# Two helices on a ketosteroid isomerase-like protein: a design walk, mutation by mutation

The target is a ketosteroid isomerase-related protein from Nitratireductor.

Target sequence: MSQLETRSLVERFLTALNAADWDAATTLVAEDAAIDLPGEERVIGADKLHWYLGQTGRQYRFHVSDLEILVSESGVRAAAEFTLTRNYVDSSDLPEQIRGQSVALQGAIMFEVDDGKITRMTRYERPAE

Starting binder sequence: SIKELYEQAKKDFFDDIKEIVEEHKEAGDNSKEAQNELNERIQQAASKYRRALQKIDELEAQQ

A model of the two together, with the target as the first chain:
Amino acid sequence: MSQLETRSLVERFLTALNAADWDAATTLVAEDAAIDLPGEERVIGADKLHWYLGQTGRQYRFHVSDLEILVSESGVRAAAEFTLTRNYVDSSDLPEQIRGQSVALQGAIMFEVDDGKITRMTRYERPAE
Amino acid sequence: SIKELYEQAKKDFFDDIKEIVEEHKEAGDNSKEAQNELNERIQQAASKYRRALQKIDELEAQQ
Repeated sequence: MSQLETRSLVERFLTALNAADWDAATTLVAEDAAIDLPGEERVIGADKLHWYLGQTGRQYRFHVSDLEILVSESGVRAAAEFTLTRNYVDSSDLPEQIRGQSVALQGAIMFEVDDGKITRMTRYERPAE
Repeated sequence: SIKELYEQAKKDFFDDIKEIVEEHKEAGDNSKEAQNELNERIQQAASKYRRALQKIDELEAQQ
């Protein structure tokens, strides 16, 4: 893949996540992709990721802003750095102590891509300082 | 029952959050580090609840 194609793929994925469009996001992910998220067991494949995103969406929306994308010379690897905001839903299905709260973090995702799909994704995050 | 398992998982989550928030309040520490720890503990409790729901979903699917 070219560097421009890889950048576009990462941008489209993060845009879909920001829109809570799990179908659009997981269309960009390989059926056997390896996905590592903070504090979670490894997720394998686009279908499992779709289920995971749906589950987290019942608890909070997340939003990526201040996006910087770095792409390797070969175009096979990329990194995104961003501010990550978790917005807990205002719902009686959540404890009242956290309803509607927002938490800001500094996040990054390392990507591997092949044949127009994300094949590996690792997210890192830390508190906003 | 499956229904009882879902209800218990939700109760455990609510109890976890209540305890986490009460402990933070009782400590009286308003530093950034204390806020970051609070936020992390809340997320860990939320993740624990999601894992419990996943296991109950799997049990239900076996019926």

Every structure and outcome below was computed by a structure prediction model, and none has been checked by experiment.

## Helix 1 at the target's D93–P95 loop

The first step made one mutation, F13I, in the binder's helix 1. It was predicted to be strongly harmful, and the starting design remained the current lead. In that design, F13 lay against L94 and P95, two greasy residues in a loop of the target. With isoleucine there, the model no longer placed the binder with confidence, so there are no new contacts to compare. One likely reason is that isoleucine is smaller and has no aromatic ring, leaving less surface to cover the loop.

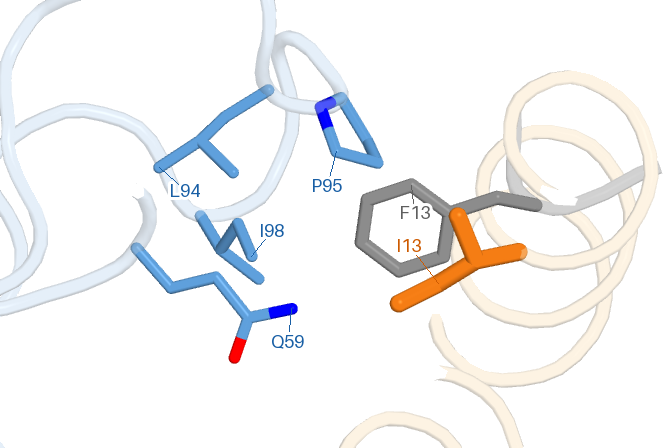
Close-up of F13I, with the old side chain in gray, the new one in orange and the target's Q59, L94, P95 and I98 in blue. These views use one predicted model apiece and draw its polar contacts as dashes; the text goes by what most predictions agree on, which may be fewer bonds.

The next step changed the neighbouring residue, F14M. This too was predicted to be strongly harmful, so the lead did not change. F14 rested on the target's D93, L94 and P95, and M14 touched the same three residues. The contact list therefore doesn't explain the size of the loss. An inference is that a flat aromatic ring suits this proline-containing loop better than methionine's flexible chain.

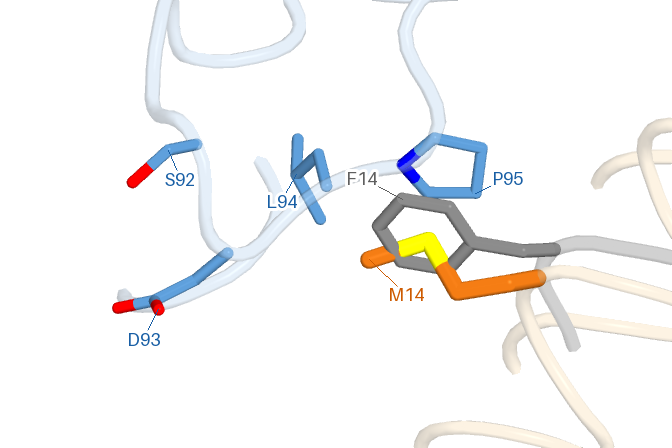
Close-up of F14M beside the target's S92, D93, L94 and P95.

Position 14 was then tested with a charged side chain, F14R. The mutation was predicted to be harmful, though less severely than the previous one, and the lead stayed put. R14's side chain gained a hydrogen bond to the backbone of the target's S92, but it kept only P95 of the phenylalanine's three contacts. It also sat close to the target's R99, which is positively charged as well. Lost greasy contact and repulsion between like charges probably outweighed the new hydrogen bond.

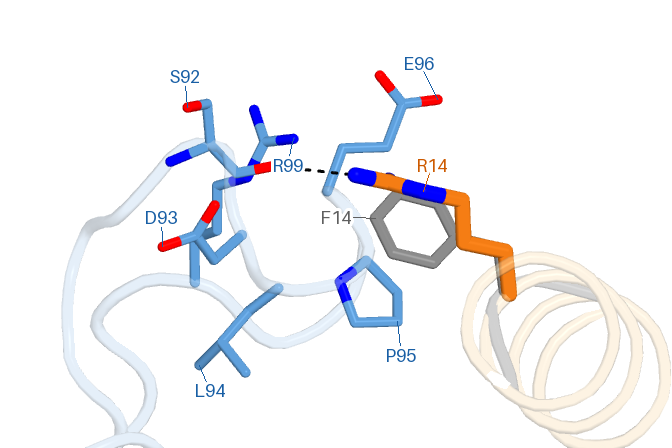
Close-up of F14R near the target's S92, D93, L94, P95, E96 and R99.

## Helix 2 across the target's strands, and back to helix 1

Attention now moves to the middle of the binder's helix 2, where the mutation was Q43Y. It was predicted to be helpful, and the design carrying Y43 became the current lead. Q43 had hydrogen-bonded to Y60 and Y88 and touched R86, all on the target's strands. Y43 gave up those hydrogen bonds, lay against Y60 and R86, and formed a new one to the backbone of P38. Nearby, the binder's L53 also gained contact with the target's W51. The larger aromatic side chain probably covers more of this surface than glutamine did, while its hydroxyl still allows a hydrogen bond.

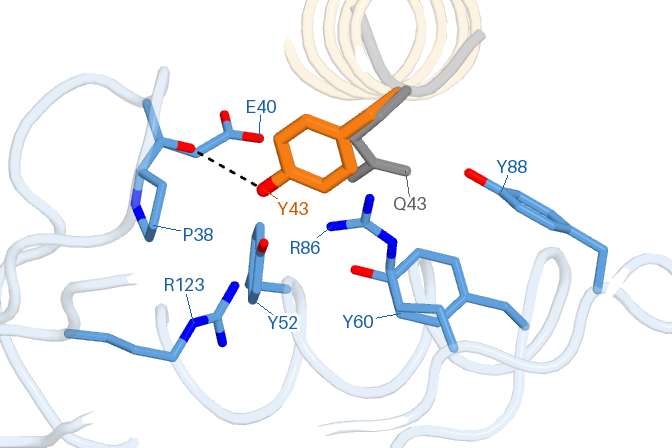
Close-up of Q43Y among the target's P38, E40, Y52, Y60, R86, Y88 and R123.

With Y43 in place, F14M was tried again. It was predicted to be harmful in this setting as well, and the lead was kept. M14 still touched L94 and P95 but lost D93. Farther away, the backbone hydrogen bond from the binder's A46 to the target's Q59 disappeared, while R51 picked up contact with E41. As before, the loss of the aromatic ring is a plausible reason, since most of the local contact survived.

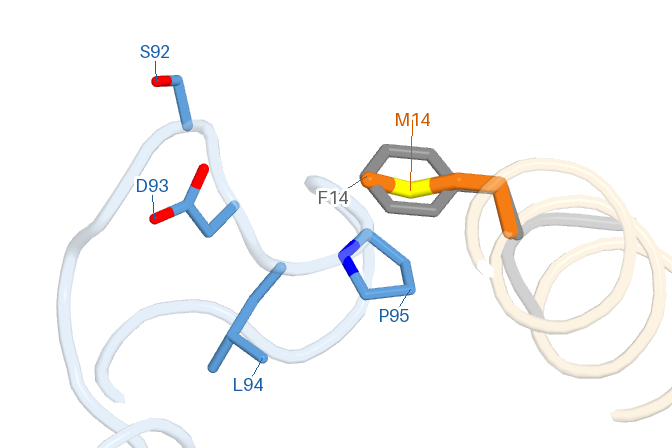
Close-up of F14M, made in the design with Y43, beside the target's S92, D93, L94 and P95.

## The far half of helix 2

Three mutations came together in the following step: N39Q, S47T and R50A, all in helix 2. The set was predicted to be harmful, and none of it was carried forward. Q39 kept its predecessor's contact with V103. T47 still touched the target's E40 but lost the hydrogen bond that S47 had made to it. The biggest local change was at position 50. R50 had formed a salt bridge with E40, a hydrogen bond to Q59 and contacts with Q55, T56 and Q59, whereas A50 touched only Q55 and T56. Losing that long, positive side chain may account for much of the harm, but this step can't separate the three mutations.

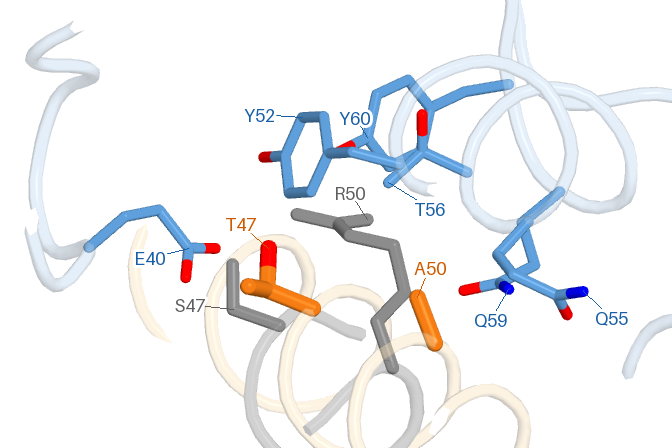
Close-up of S47T and R50A near the target's E40, Y52, Q55, T56, Q59 and Y60.

Another trio followed on helix 2: K32H, Q54Y and E58M. Together they were predicted to be helpful, and all three joined the current lead. Q54 had touched only the target's W51, while Y54 reached K48, W51 and Y52. H32 made a faint contact with E129, where K32 had made none that lasted. M58 lost the slight contact E58 had with K48. Y43 also gained a hydrogen bond to the target's R123. Tyrosine's larger aromatic surface beside W51 and Y52 is the most visible gain, though credit can't be assigned to it alone.

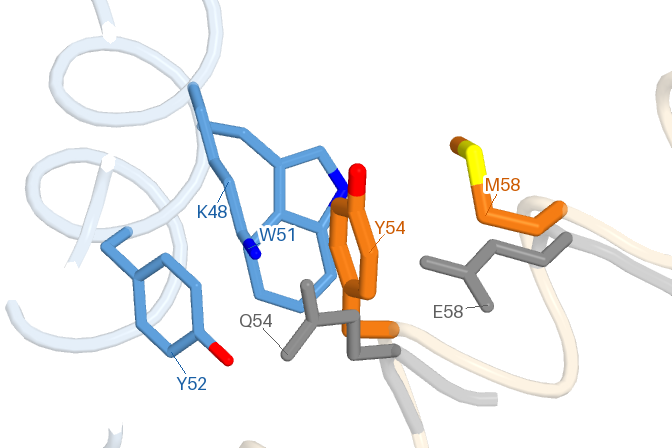
Close-up of Q54Y and E58M beside the target's K48, W51 and Y52.

## Where both helices share the surface

The next set spanned both helices: F14I, N36D and Y43E. It was predicted to be strongly harmful, and the lead was unchanged. I14 kept only a slight touch on P95. D36 still met P127 but lost N36's hydrogen bond to the backbone of E129. E43 gained a salt bridge with the target's R86 and a hydrogen bond to Y88, yet gave up contact with P38 and Y60 and the hydrogen bond to R123. An attractive new charge pair evidently didn't make up for the combined losses, although the step can't say which mutation cost most.

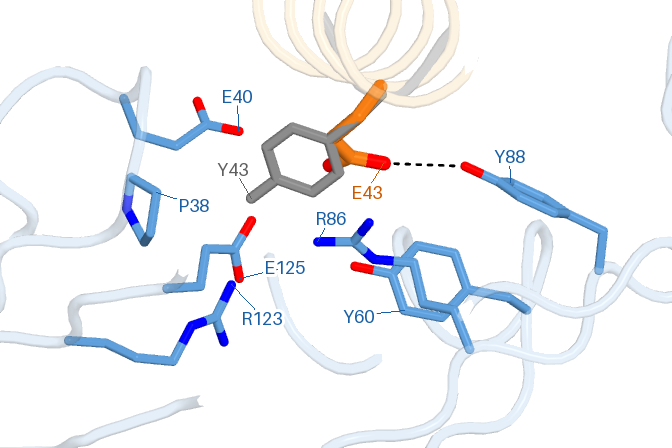
Close-up of Y43E among the target's P38, E40, Y60, R86, Y88, R123 and E125.

A single mutation in helix 1 came next, I17M. It was predicted to be harmful, so I17 stayed. Both side chains touched P95, Q97 and I98, and the only listed loss was the neighbouring F13's contact with L94. The contacts explain little here. Methionine's greater flexibility may make it a poorer fit than the compact isoleucine.

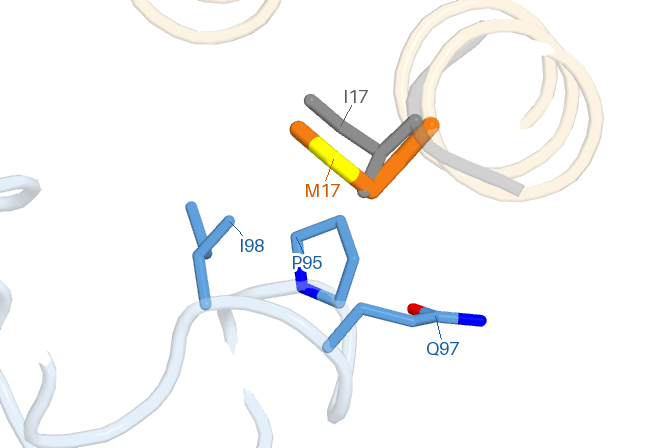
Close-up of I17M at the target's P95, Q97 and I98.

Then F13Y, F14M and I42L were made together. The combination was predicted to be strongly harmful, and the lead held. Y13 kept F13's contacts with L94 and P95. M14 retained only P95, and L42, on helix 2, kept I98 but lost Y88. R50 gained a hydrogen bond to T56, while R51 lost its contact with E41. F14M had already been harmful by itself, so it probably contributed, but the shares of F13Y and I42L remain unknown.

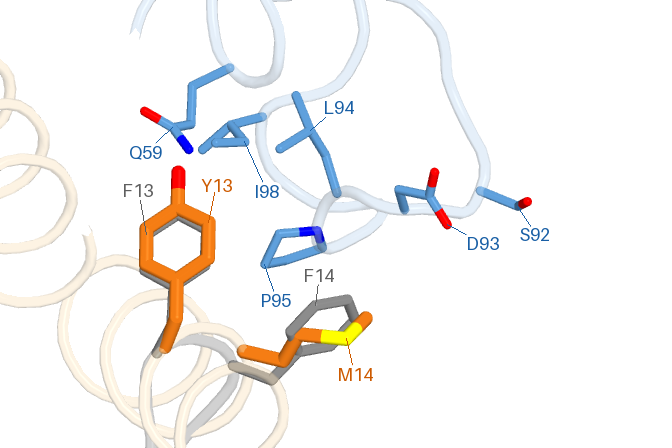
Close-up of F13Y and F14M near the target's Q59, S92, D93, L94, P95 and I98.

A further trio was I17L, R50K and D57N. It was predicted to be strongly harmful, and the lead was retained. The model could not settle on a placement for this binder, so only the lost contacts can be described. I17 had touched P95, Q97 and I98. R50 had paired with E40 and met Q55, T56 and Q59. D57, near the end of helix 2, had hydrogen-bonded to the target's W51. R50K preserves the positive charge, so the charge at that position is an unlikely culprit, but nothing here isolates the cause.

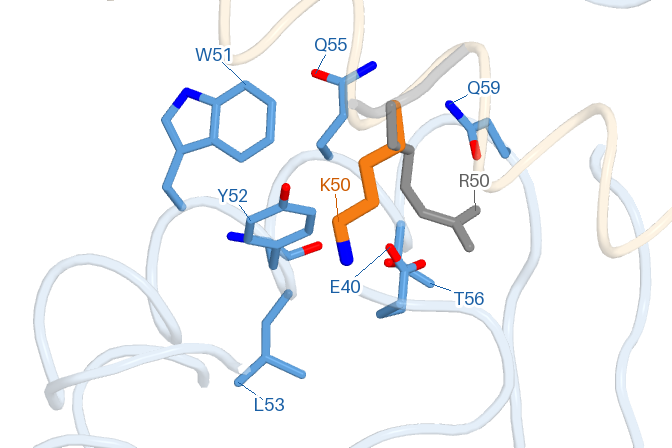
Close-up of R50K, with the variant laid onto the earlier design's pose, near the target's E40, W51, Y52, L53, Q55, T56 and Q59.

The next combination was F14H, Y43E and A46M. It was predicted to be harmful, and the lead stayed as it was. H14's side chain formed a hydrogen bond to the backbone of D93 and still touched L94 and P95. E43 kept a salt bridge with R86 but lost the tyrosine's other contacts. M46 reached Q59, Y60, Y88 and I98, far more than the small A46 had, while I42 lost Y88. More contact at position 46 was thus not enough to rescue the set, perhaps because polar or charged groups had replaced two aromatic side chains that suited their surroundings.

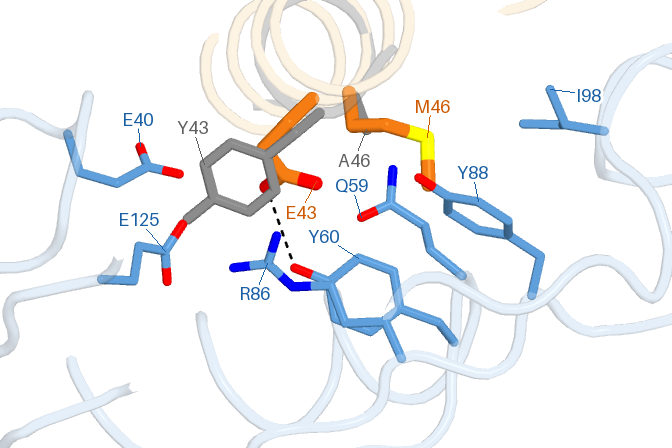
Close-up of Y43E and A46M near the target's E40, Q59, Y60, R86, Y88, I98 and E125.

## Charges and edges

On helix 1, K10W was tried alone. It was predicted to be strongly harmful, leaving K10 in the lead. K10 had formed a salt bridge with the target's D93. Tryptophan can't replace that charge, which is a likely reason for the loss, and the model again had no clear placement for the binder.

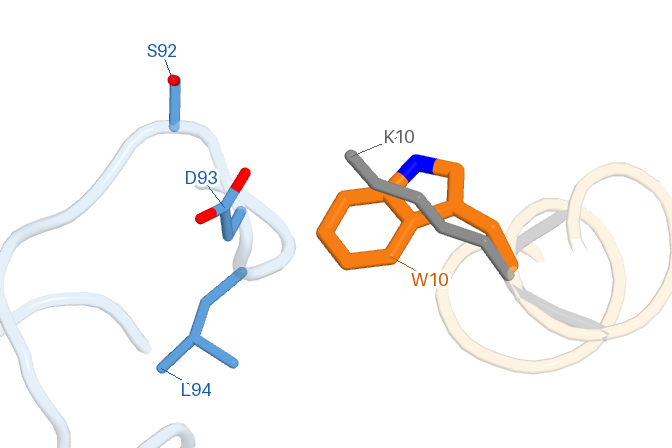
Close-up of K10W, with the variant laid onto the earlier design's pose, near the target's S92, D93 and L94.

The following step combined K10L, I42W and R50L. It was predicted to be strongly harmful, and the lead was not replaced. The binder moved to a different pose: W42 now lay against L70, A79, A80, E81 and M110, and L10 touched R126. L50 had no lasting contact. The mutations removed two positive side chains that had paired with D93 and E40, which may have loosened the predicted hold on the original site. The shift can't be pinned on any one of them.

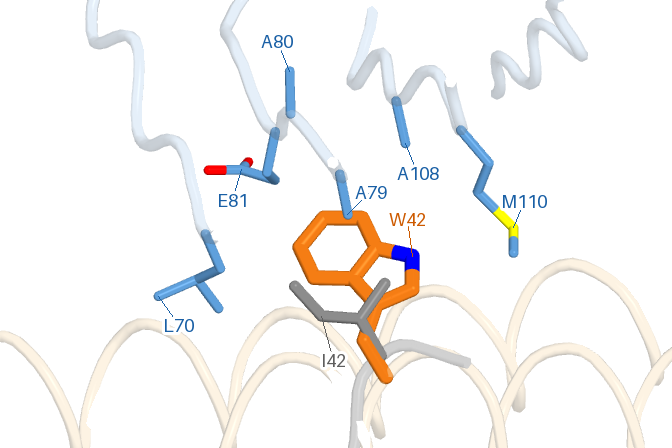
Close-up of I42W, with the old binder laid onto the new pose, near the target's L70, A79, A80, E81, A108 and M110.

Helix 2 then received H32Y, Q44N and L53F. The trio was predicted to be harmful, and the lead kept its residues. None of the three new side chains held a lasting contact, whereas L53 had touched W51, and H32 and Q44 had only grazed E129 and G39. Around W51 the losses spread, as D57 lost its hydrogen bond there and Y54 lost K48. There were gains too, including a salt bridge between R51 and the target's E40. The weakened contact around W51 may have mattered most, but the mutations were not separated.

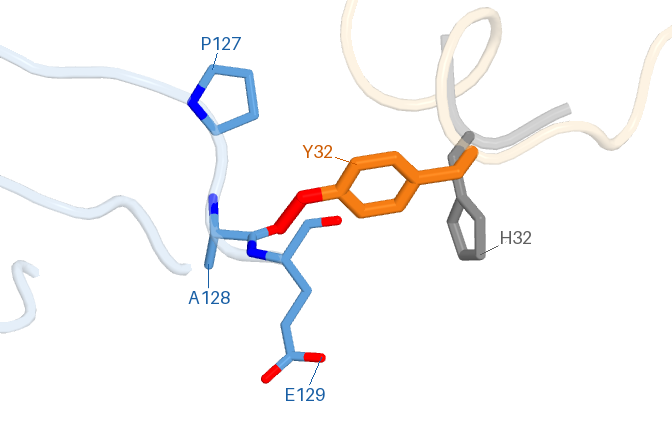
Close-up of H32Y beside the target's P127, A128 and E129.

A46K was the next single mutation on helix 2. It was predicted to be strongly harmful, and A46 remained. The alanine had only grazed Q59, while K46 touched both Q59 and Y60. Meanwhile I17 lost I98, I42 lost Y88 and R50 exchanged T56 for W51. A long, charged side chain probably disturbs its neighbours in this tight stretch.

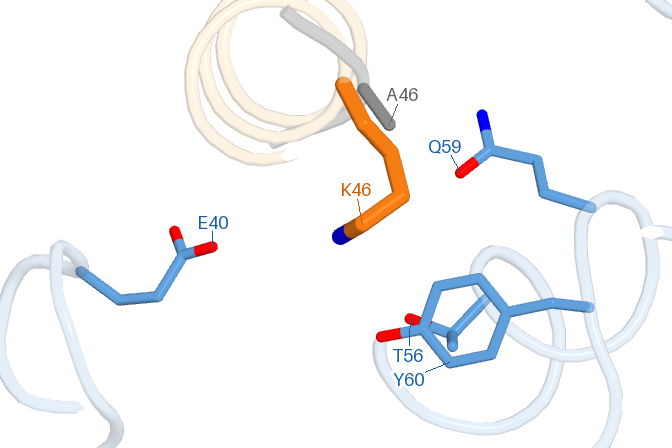
Close-up of A46K near the target's E40, T56, Q59 and Y60.

R50K was then tested by itself. It was predicted to be harmless, with no clear change in either direction, and the lead kept its arginine. K50 held the salt bridge with E40, touched Y52, Q55 and Q59, and formed a hydrogen bond to T56 in place of the one to Q59. A46 also regained its backbone hydrogen bond to Q59. Lysine is long and positive like arginine, which probably explains why so little changed.

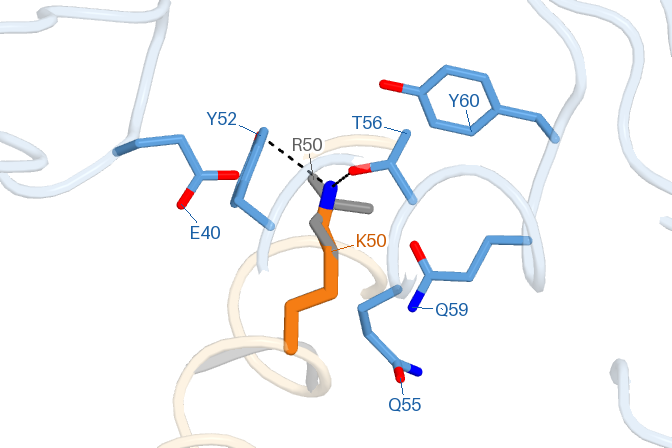
Close-up of R50K near the target's E40, Y52, Q55, T56, Q59 and Y60.

The best design overall was therefore the one with K32H, Q43Y, Q54Y and E58M. It was predicted to be better than the start, and the model was confident in its interface.

Final binder sequence: SIKELYEQAKKDFFDDIKEIVEEHKEAGDNSHEAQNELNERIYQAASKYRRALYKIDMLEAQQ

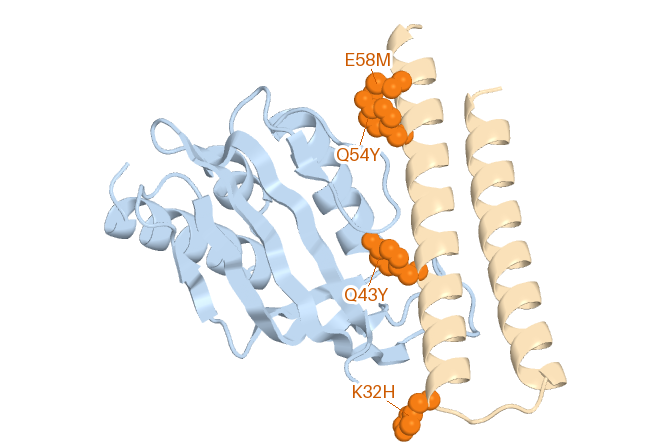
The whole final complex, with the target in pale blue, the binder in pale orange and the side chains that differ from the start as orange spheres.

## What this target wants from a binder

On helix 1, the predictions favor phenylalanine at positions 13 and 14, against the target's L94 and P95. Isoleucine at 13 was strongly harmful alone, while tyrosine there was tested only in company. At 14, methionine and arginine were each harmful alone, and isoleucine and histidine appeared only in losing sets. Position 17 favors isoleucine over methionine, with leucine less certain. Position 10 favors lysine facing D93, and bulky tryptophan is best avoided.

On helix 2, position 43 favors tyrosine over glutamine across Y60 and R86. Glutamate can pair with R86, but both sets containing it lost. Position 46 favors a small residue: lysine was strongly harmful, and the evidence against methionine is only indirect. Position 50 favors a long, positive side chain near E40, and arginine and lysine look interchangeable. Alanine and leucine there belonged to losing sets.

Around W51, tyrosine at 54 is a promising choice, although it arrived with two other mutations. Keeping L53 and D57 is the cautious option, as is keeping I42 near Y88 and I98, since changes at these positions were tried only in losing combinations.

The broader lesson is that a new contact is not automatically an improvement. Here the predictions favor aromatic surface over the greasy loop and the strands, positive charge opposite D93 and E40, and little bulk where the helix runs close to the target.